Q: The target is the Clp protease ClpP from Roseibium sp. RKSG952: MTLYMKIGGRPALEQALVELRFKLRADAGFSFLTQPEHYLSNGDLCEFLVFLCGGAPLYEGLPVNVVFGPLCPTHDAFDAFSGHLARSVCKGDIQVENDIVDLLNKVRPSILPGNTDAALANSGDVAEQVMH

The starting minibinder is: MDRWRREMIAFIRAIYIRSGNPEAIREFEALERAFEEADSDEERRRYYRQLNQDFLSLLDSLPRSR

A: All structures and binding outcomes here are computational predictions, and none has been measured.

Q: The first trial is L59P. The binder's L59, in helix 3, makes a backbone hydrogen bond with the target's K106. Any predicted binding penalty?

A: Yes, a penalty, so the starting design remains the incumbent. The variant has no reliable bound pose. Proline lacks an amide hydrogen and strains helices, so it may distort the backbone that meets K106.

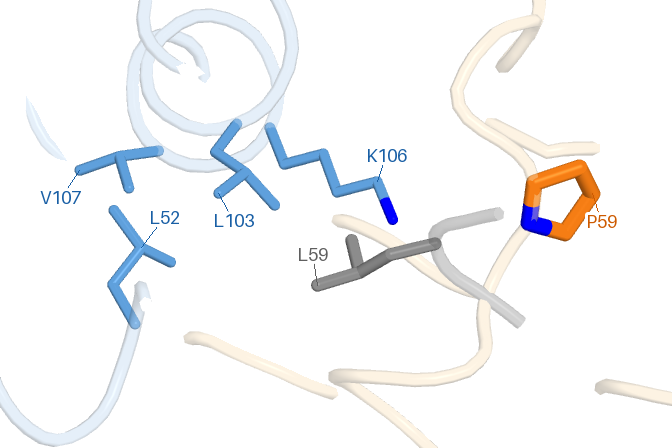
L59P beside target residues L52, L103, K106 and V107, with the old side chain gray, the new one orange and the target's residues blue. Throughout, dashed lines are the polar contacts of just the one model drawn; a bond that most other predictions lack is treated as absent in the text.

Q: Next is L59Q+L62Y. Binder L62, in the loop after helix 3, rests against the same target lysine. What's the predicted binding outcome?

A: A reduction, with no dependable placement on the target. Glutamine adds polarity and tyrosine adds bulk. Either might fit poorly beside the lysine's hydrocarbon stem, but their effects can't be separated.

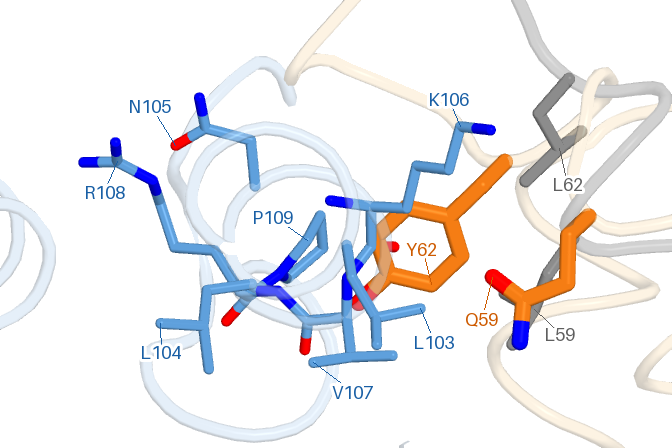
L59Q+L62Y overlaid on the incumbent's pose, near target residues L103, K106 and V107.

Q: In I15L+Y48H+L59F, the binder also changes I15, which sits in helix 1 against target V107 and S110, and Y48, in helix 3 against target L58. Is binding predicted to be lost?

A: Yes, it declines, and the complex is too uncertain to read. Positions 15 and 59 stay hydrophobic, so shape may matter there, though the smaller, more polar ring at 48 could equally be responsible.

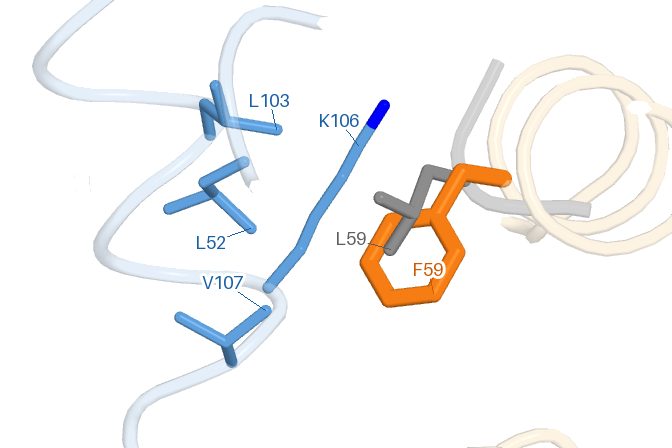
L59F overlaid on the incumbent's pose, among target residues L52, L103, K106 and V107.

Q: I15S+Y48I+R64Y revisits two of those positions and replaces the binder's loop residue R64, which lies against target D102. Any modelled penalty?

A: Yes, a penalty, with no trustworthy pose. Serine offers less packing surface, isoleucine removes an aromatic ring, and tyrosine drops a positive charge beside an aspartate. Any of these could contribute.

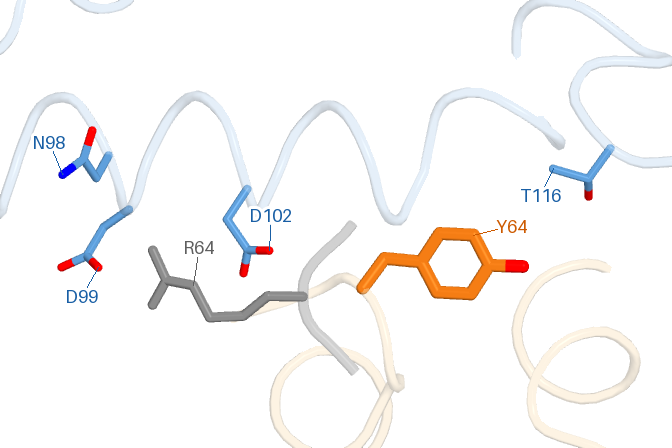
R64Y overlaid on the incumbent's pose, near target residues N98, D99 and D102.

Q: L59R+R64L swaps the binder's leucine at target K106 and its arginine at target D102. What's the expected outcome for binding?

A: A reduction, and the binder finds no clear position. The chemistry looks mismatched at both sites, with a positive charge near a lysine and a greasy side chain near a carboxylate.

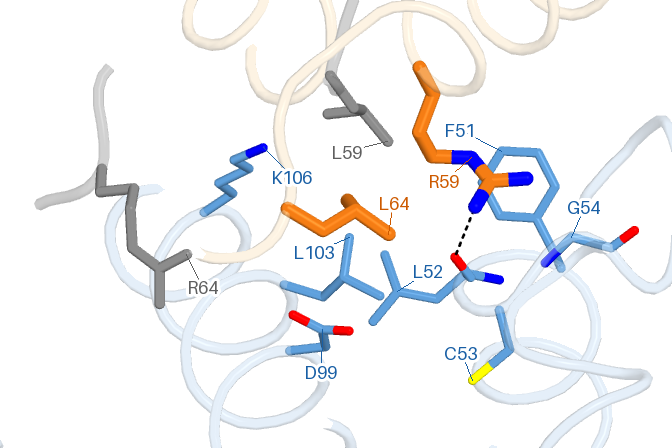
L59R+R64L with target residues including L52, D99, L103 and K106.

Q: L59G removes the side chain from the binder residue whose backbone bonds to target K106. Is binding lost in the prediction?

A: Yes, it declines, and no convincing complex forms. Glycine can still make backbone hydrogen bonds, so the leucine itself probably matters, steadying the helix or fitting against nearby target L103 and K106.

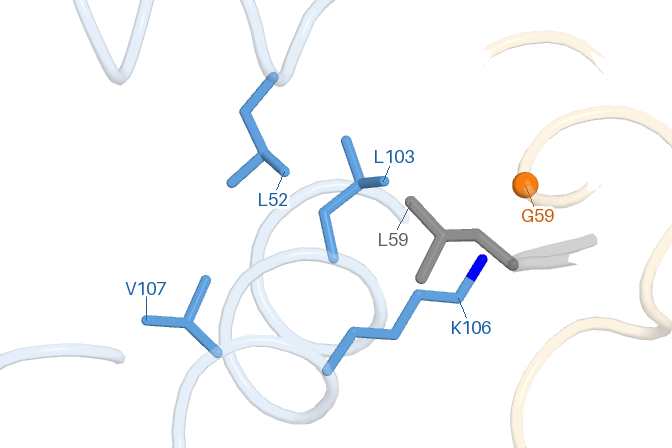
L59G beside target residues L52, L103, K106 and V107.

Q: F11I+R64N changes the binder's arginine at target D102 along with F11, in helix 1, which nestles against target F48, V64, V107 and S110. Any predicted penalty?

A: Yes, a penalty, with the pose unresolved. Losing the ring may leave that largely hydrophobic patch underfilled when nothing else covers it, but the asparagine could also be the cause.

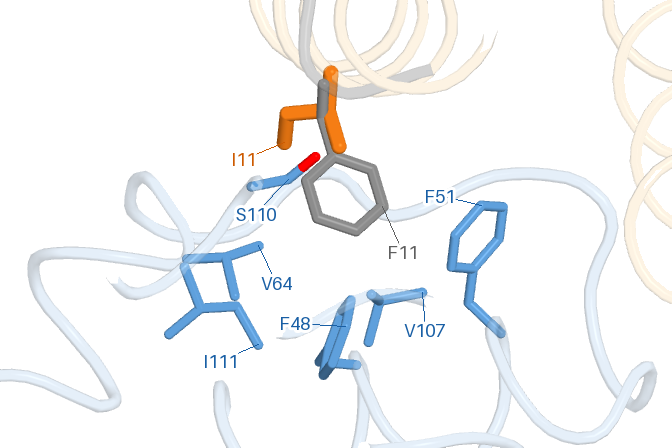
F11I overlaid on the incumbent's pose, among target residues F48, F51, V64 and V107.

Q: R64H changes only the binder residue lying against target D102. What's the computed binding outcome?

A: A large improvement, making this the incumbent. H64 keeps that contact and adds a hydrogen bond to D102. Histidine's compact ring may present a donor in a geometry the other side chains tried here don't match.

Elsewhere, binder W4 gains target G61, while binder F11 reaches target I111 and makes a backbone hydrogen bond with S110. Binder N52 and S65 stop packing against target P57 and N105, respectively.

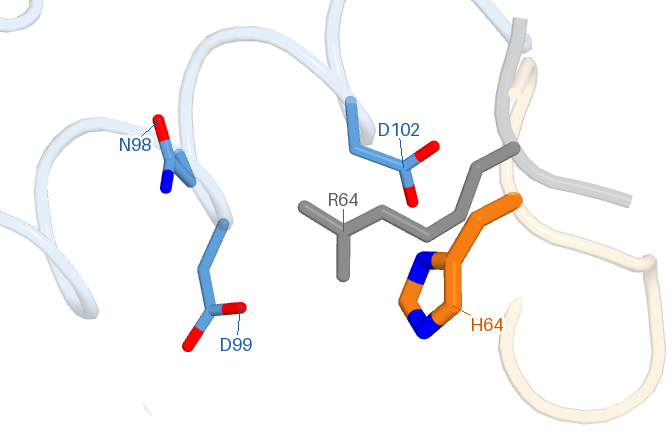
R64H beside target residues N98, D99 and D102.

Q: Then A14H+I15T, in the binder's helix 1. A14 only grazes target S110, while I15 leans on V107 and S110. Is binding predicted to be lost?

A: No, it's gained, and both mutations join the incumbent. H14 lies against target P109 and S110, and both new residues hydrogen-bond to S110. That serine plausibly suits polar partners, although the earlier variant containing I15S lost, and neither mutation here is tested alone.

Binder R18 and Q53 also gain hydrogen bonds to the backbones of target K106 and P57, respectively, while binder L59 loses its packing on K106.

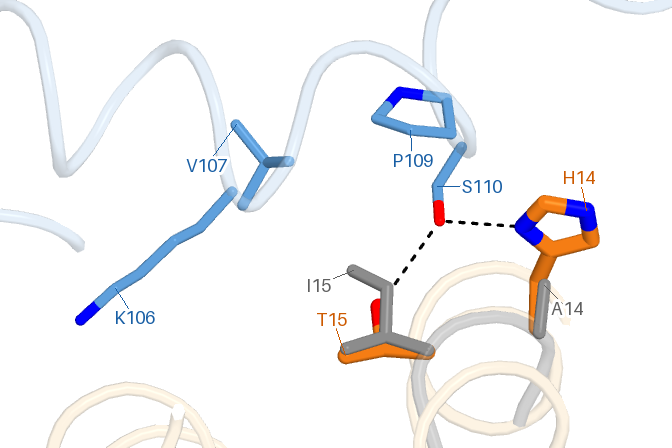
A14H+I15T near target residues K106, V107, P109 and S110.

Q: Now M8F+F11A+Y47A. Binder M8, in helix 1, touches target F51 and Y59, and F11 covers F48, V64, V107, S110 and I111. Binder Y47, in helix 3, has no lasting target contact. Any modelled penalty?

A: None; it's a bonus, and all three are carried forward. F8 keeps methionine's partners and takes over target F48 and V64. A11 touches just S110, retaining the backbone hydrogen bond, and A47 stays off the interface. The aromatic ring has effectively moved one helical turn, which may explain why shrinking position 11 is tolerated here, though no mutation can be credited alone.

Binder F55 gains target V107, and T15 bonds to the S110 backbone. H14 trades S110 for P113, and R18 loses its bond to K106.

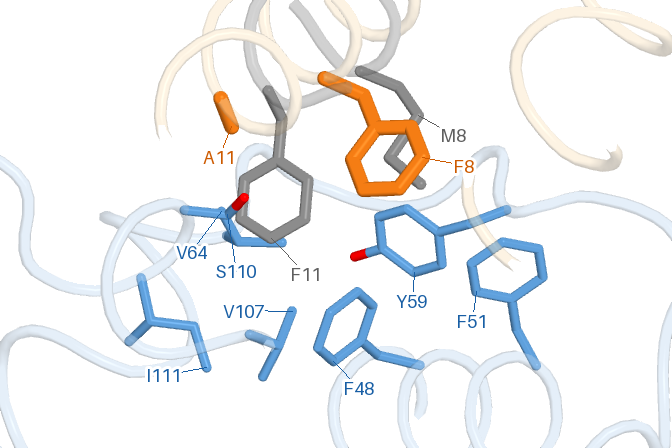
M8F+F11A among target residues F48, F51, Y59, V64 and S110.

Q: N52D+F55Y alters the binder's helix 3. N52 touches target F51 and L58 and hydrogen-bonds to the Y59 backbone, while F55 sits against F51 and V107. What's the predicted outcome?

A: A large reduction, leaving no credible pose. Aspartate lacks asparagine's side-chain donor, and tyrosine adds a hydroxyl. Both may put polar groups into hydrophobic surroundings without suitable partners.

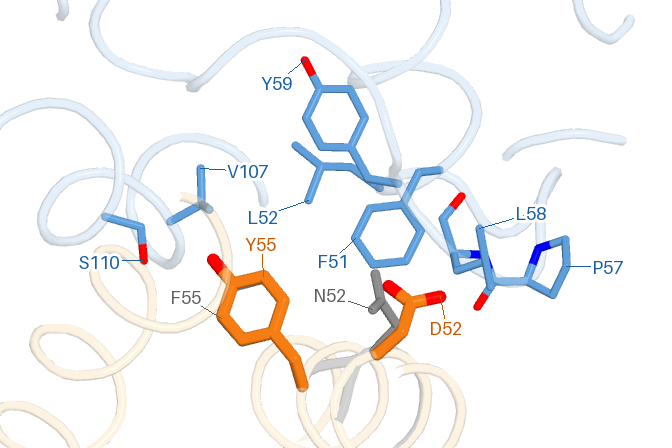
N52D+F55Y overlaid on the incumbent's pose, near target residues F51, L58, Y59 and V107.

Q: Consider F8Y+L56A+R66K. Binder F8 fills the patch at target F48, F51, Y59 and V64, binder L56 in helix 3 meets target F51 and L52, and the terminal R66 makes no consistent contact. Is binding expected to be lost?

A: Yes, it declines sharply, with no reliable docking. A buried hydroxyl at 8 or a cavity at 56 seems a likelier cause than the conservative change at the tail.

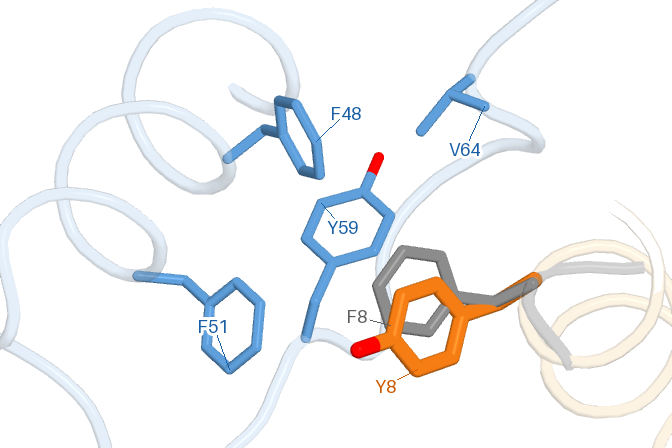
F8Y overlaid on the incumbent's pose, among target residues F48, F51, Y59 and V64.

Q: L56E+L59I replaces two binder leucines. L56 meets target F51 and L52, and in the incumbent L59 packs against L103 and K106 as well as keeping its backbone bond. Any predicted penalty?

A: Yes, a heavy one, and the pose is uncertain. Glutamate, like alanine before it, probably can't supply the hydrophobic packing at 56. Isoleucine branches closer to the backbone than leucine and may also fit poorly.

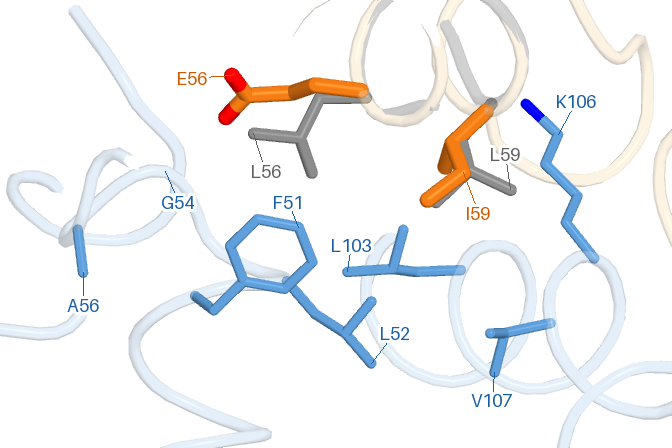
L56E+L59I overlaid on the incumbent's pose, near target residues F51, L52, L103 and K106.

Q: P63A changes a binder loop residue that only brushes target D102 and K106. What's the computed outcome for binding?

A: A large reduction. A63 still skims K106, but hydrogen bonds disappear elsewhere: binder L62 to target K106, binder S65's backbone bond with D102, and binder T15 to the S110 backbone. Proline's rigidity probably holds the loop in place for its neighbors, so a residue can matter with little contact of its own.

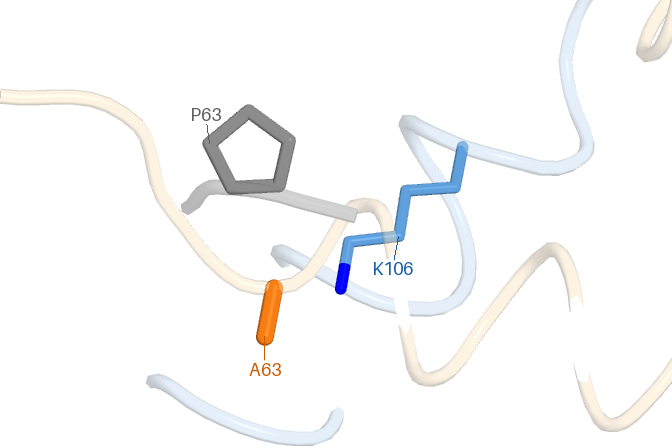
P63A beside target residue K106.

Q: In A11K+Y48M+D60K, binder A11 sits against target S110, and Y48 rests on target L58 and Y59 while bonding to the Y59 backbone. Binder D60, in helix 3, is only just within reach of target K106. Is binding lost in the model?

A: Yes, it declines steeply, with no settled pose. Lysine may crowd position 11 or repel K106 from position 60, and methionine lacks tyrosine's ring and hydroxyl. Their shares can't be told apart.

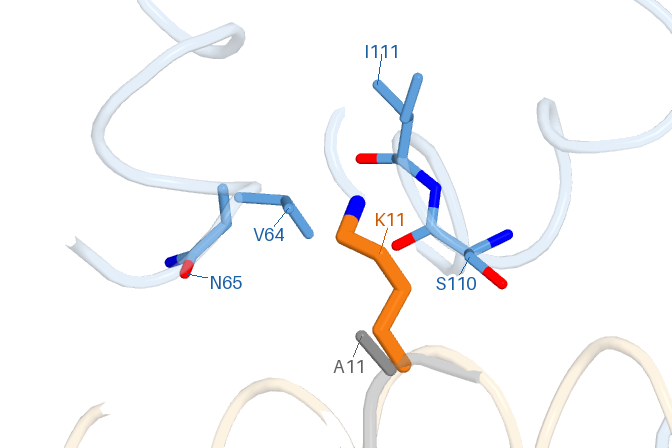
A11K overlaid on the incumbent's pose, near target residues V64, N65, S110 and I111.

Q: W4R+A11L+T15I is all in the binder's helix 1. W4 lies along target G61, L62 and P63, while A11 and T15 both hydrogen-bond with S110. Any predicted penalty?

A: Yes, a penalty. R4 keeps target G61 and L62 but loses P63. L11 retains its S110 contacts and reaches target P63, N65 and P113. I15 packs against V107 and P109 but can't make threonine's hydrogen bonds. Binder F8 also loses target V64, and binder L56 loses target L52. The bulkier residues may nudge the binder off its hydrophobic seat.

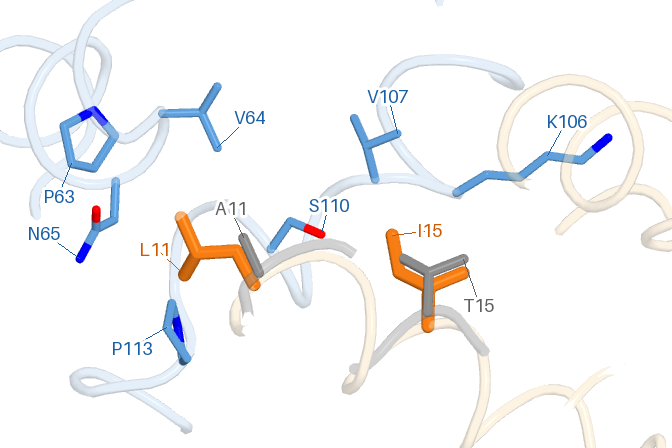
A11L+T15I near target residues P63, N65, V107, S110 and P113.

Q: Which design is best overall?

A: The incumbent carrying M8F+F11A+A14H+I15T+Y47A+R64H, which has a confidently modelled interface and is predicted to bind far better than the start: MDRWRREFIAAIRHTYIRSGNPEAIREFEALERAFEEADSDEERRRAYRQLNQDFLSLLDSLPHSR

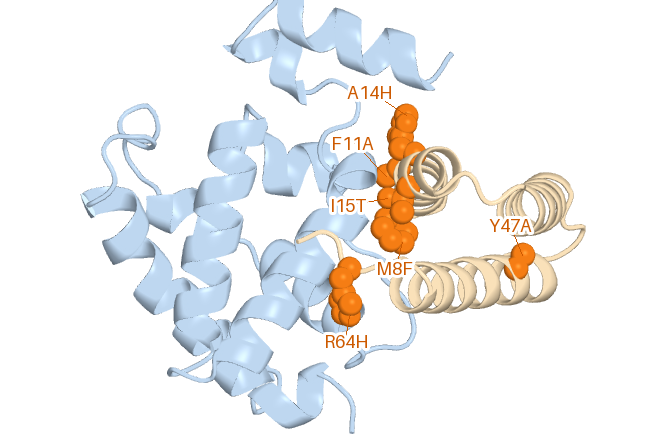
The final complex, with the target pale blue, the binder pale orange and the side chains that differ from the start as orange spheres.

Q: What does this target want from a binder?

A: The predictions favor a hydrophobic core with hydrogen bonds around it. Binder F8, F55 and L56 gather around target F51, with F8 also covering F48, Y59 and V64, and binder L59 meets L103 and K106. Binder W4 lies along the target's G61 to P63 loop, and binder Y48 and N52 bond to the target's Y59 backbone.

Near target S110, they favor a small binder residue at 11 when phenylalanine occupies 8, threonine at 15, and histidine at 14 against target P109 and P113. In the binder's tail, they favor histidine at 64 for target D102 and proline at 63, apparently to brace the loop.

The firmest things to avoid are proline or glycine at binder position 59 and alanine at 63, since each loses alone. Every other variant replacing L59 also loses. Charges or extra hydroxyls in the core, trimming L56, and bulk at 11 alongside F8 all look unfavorable too, though that evidence comes only from combined mutations.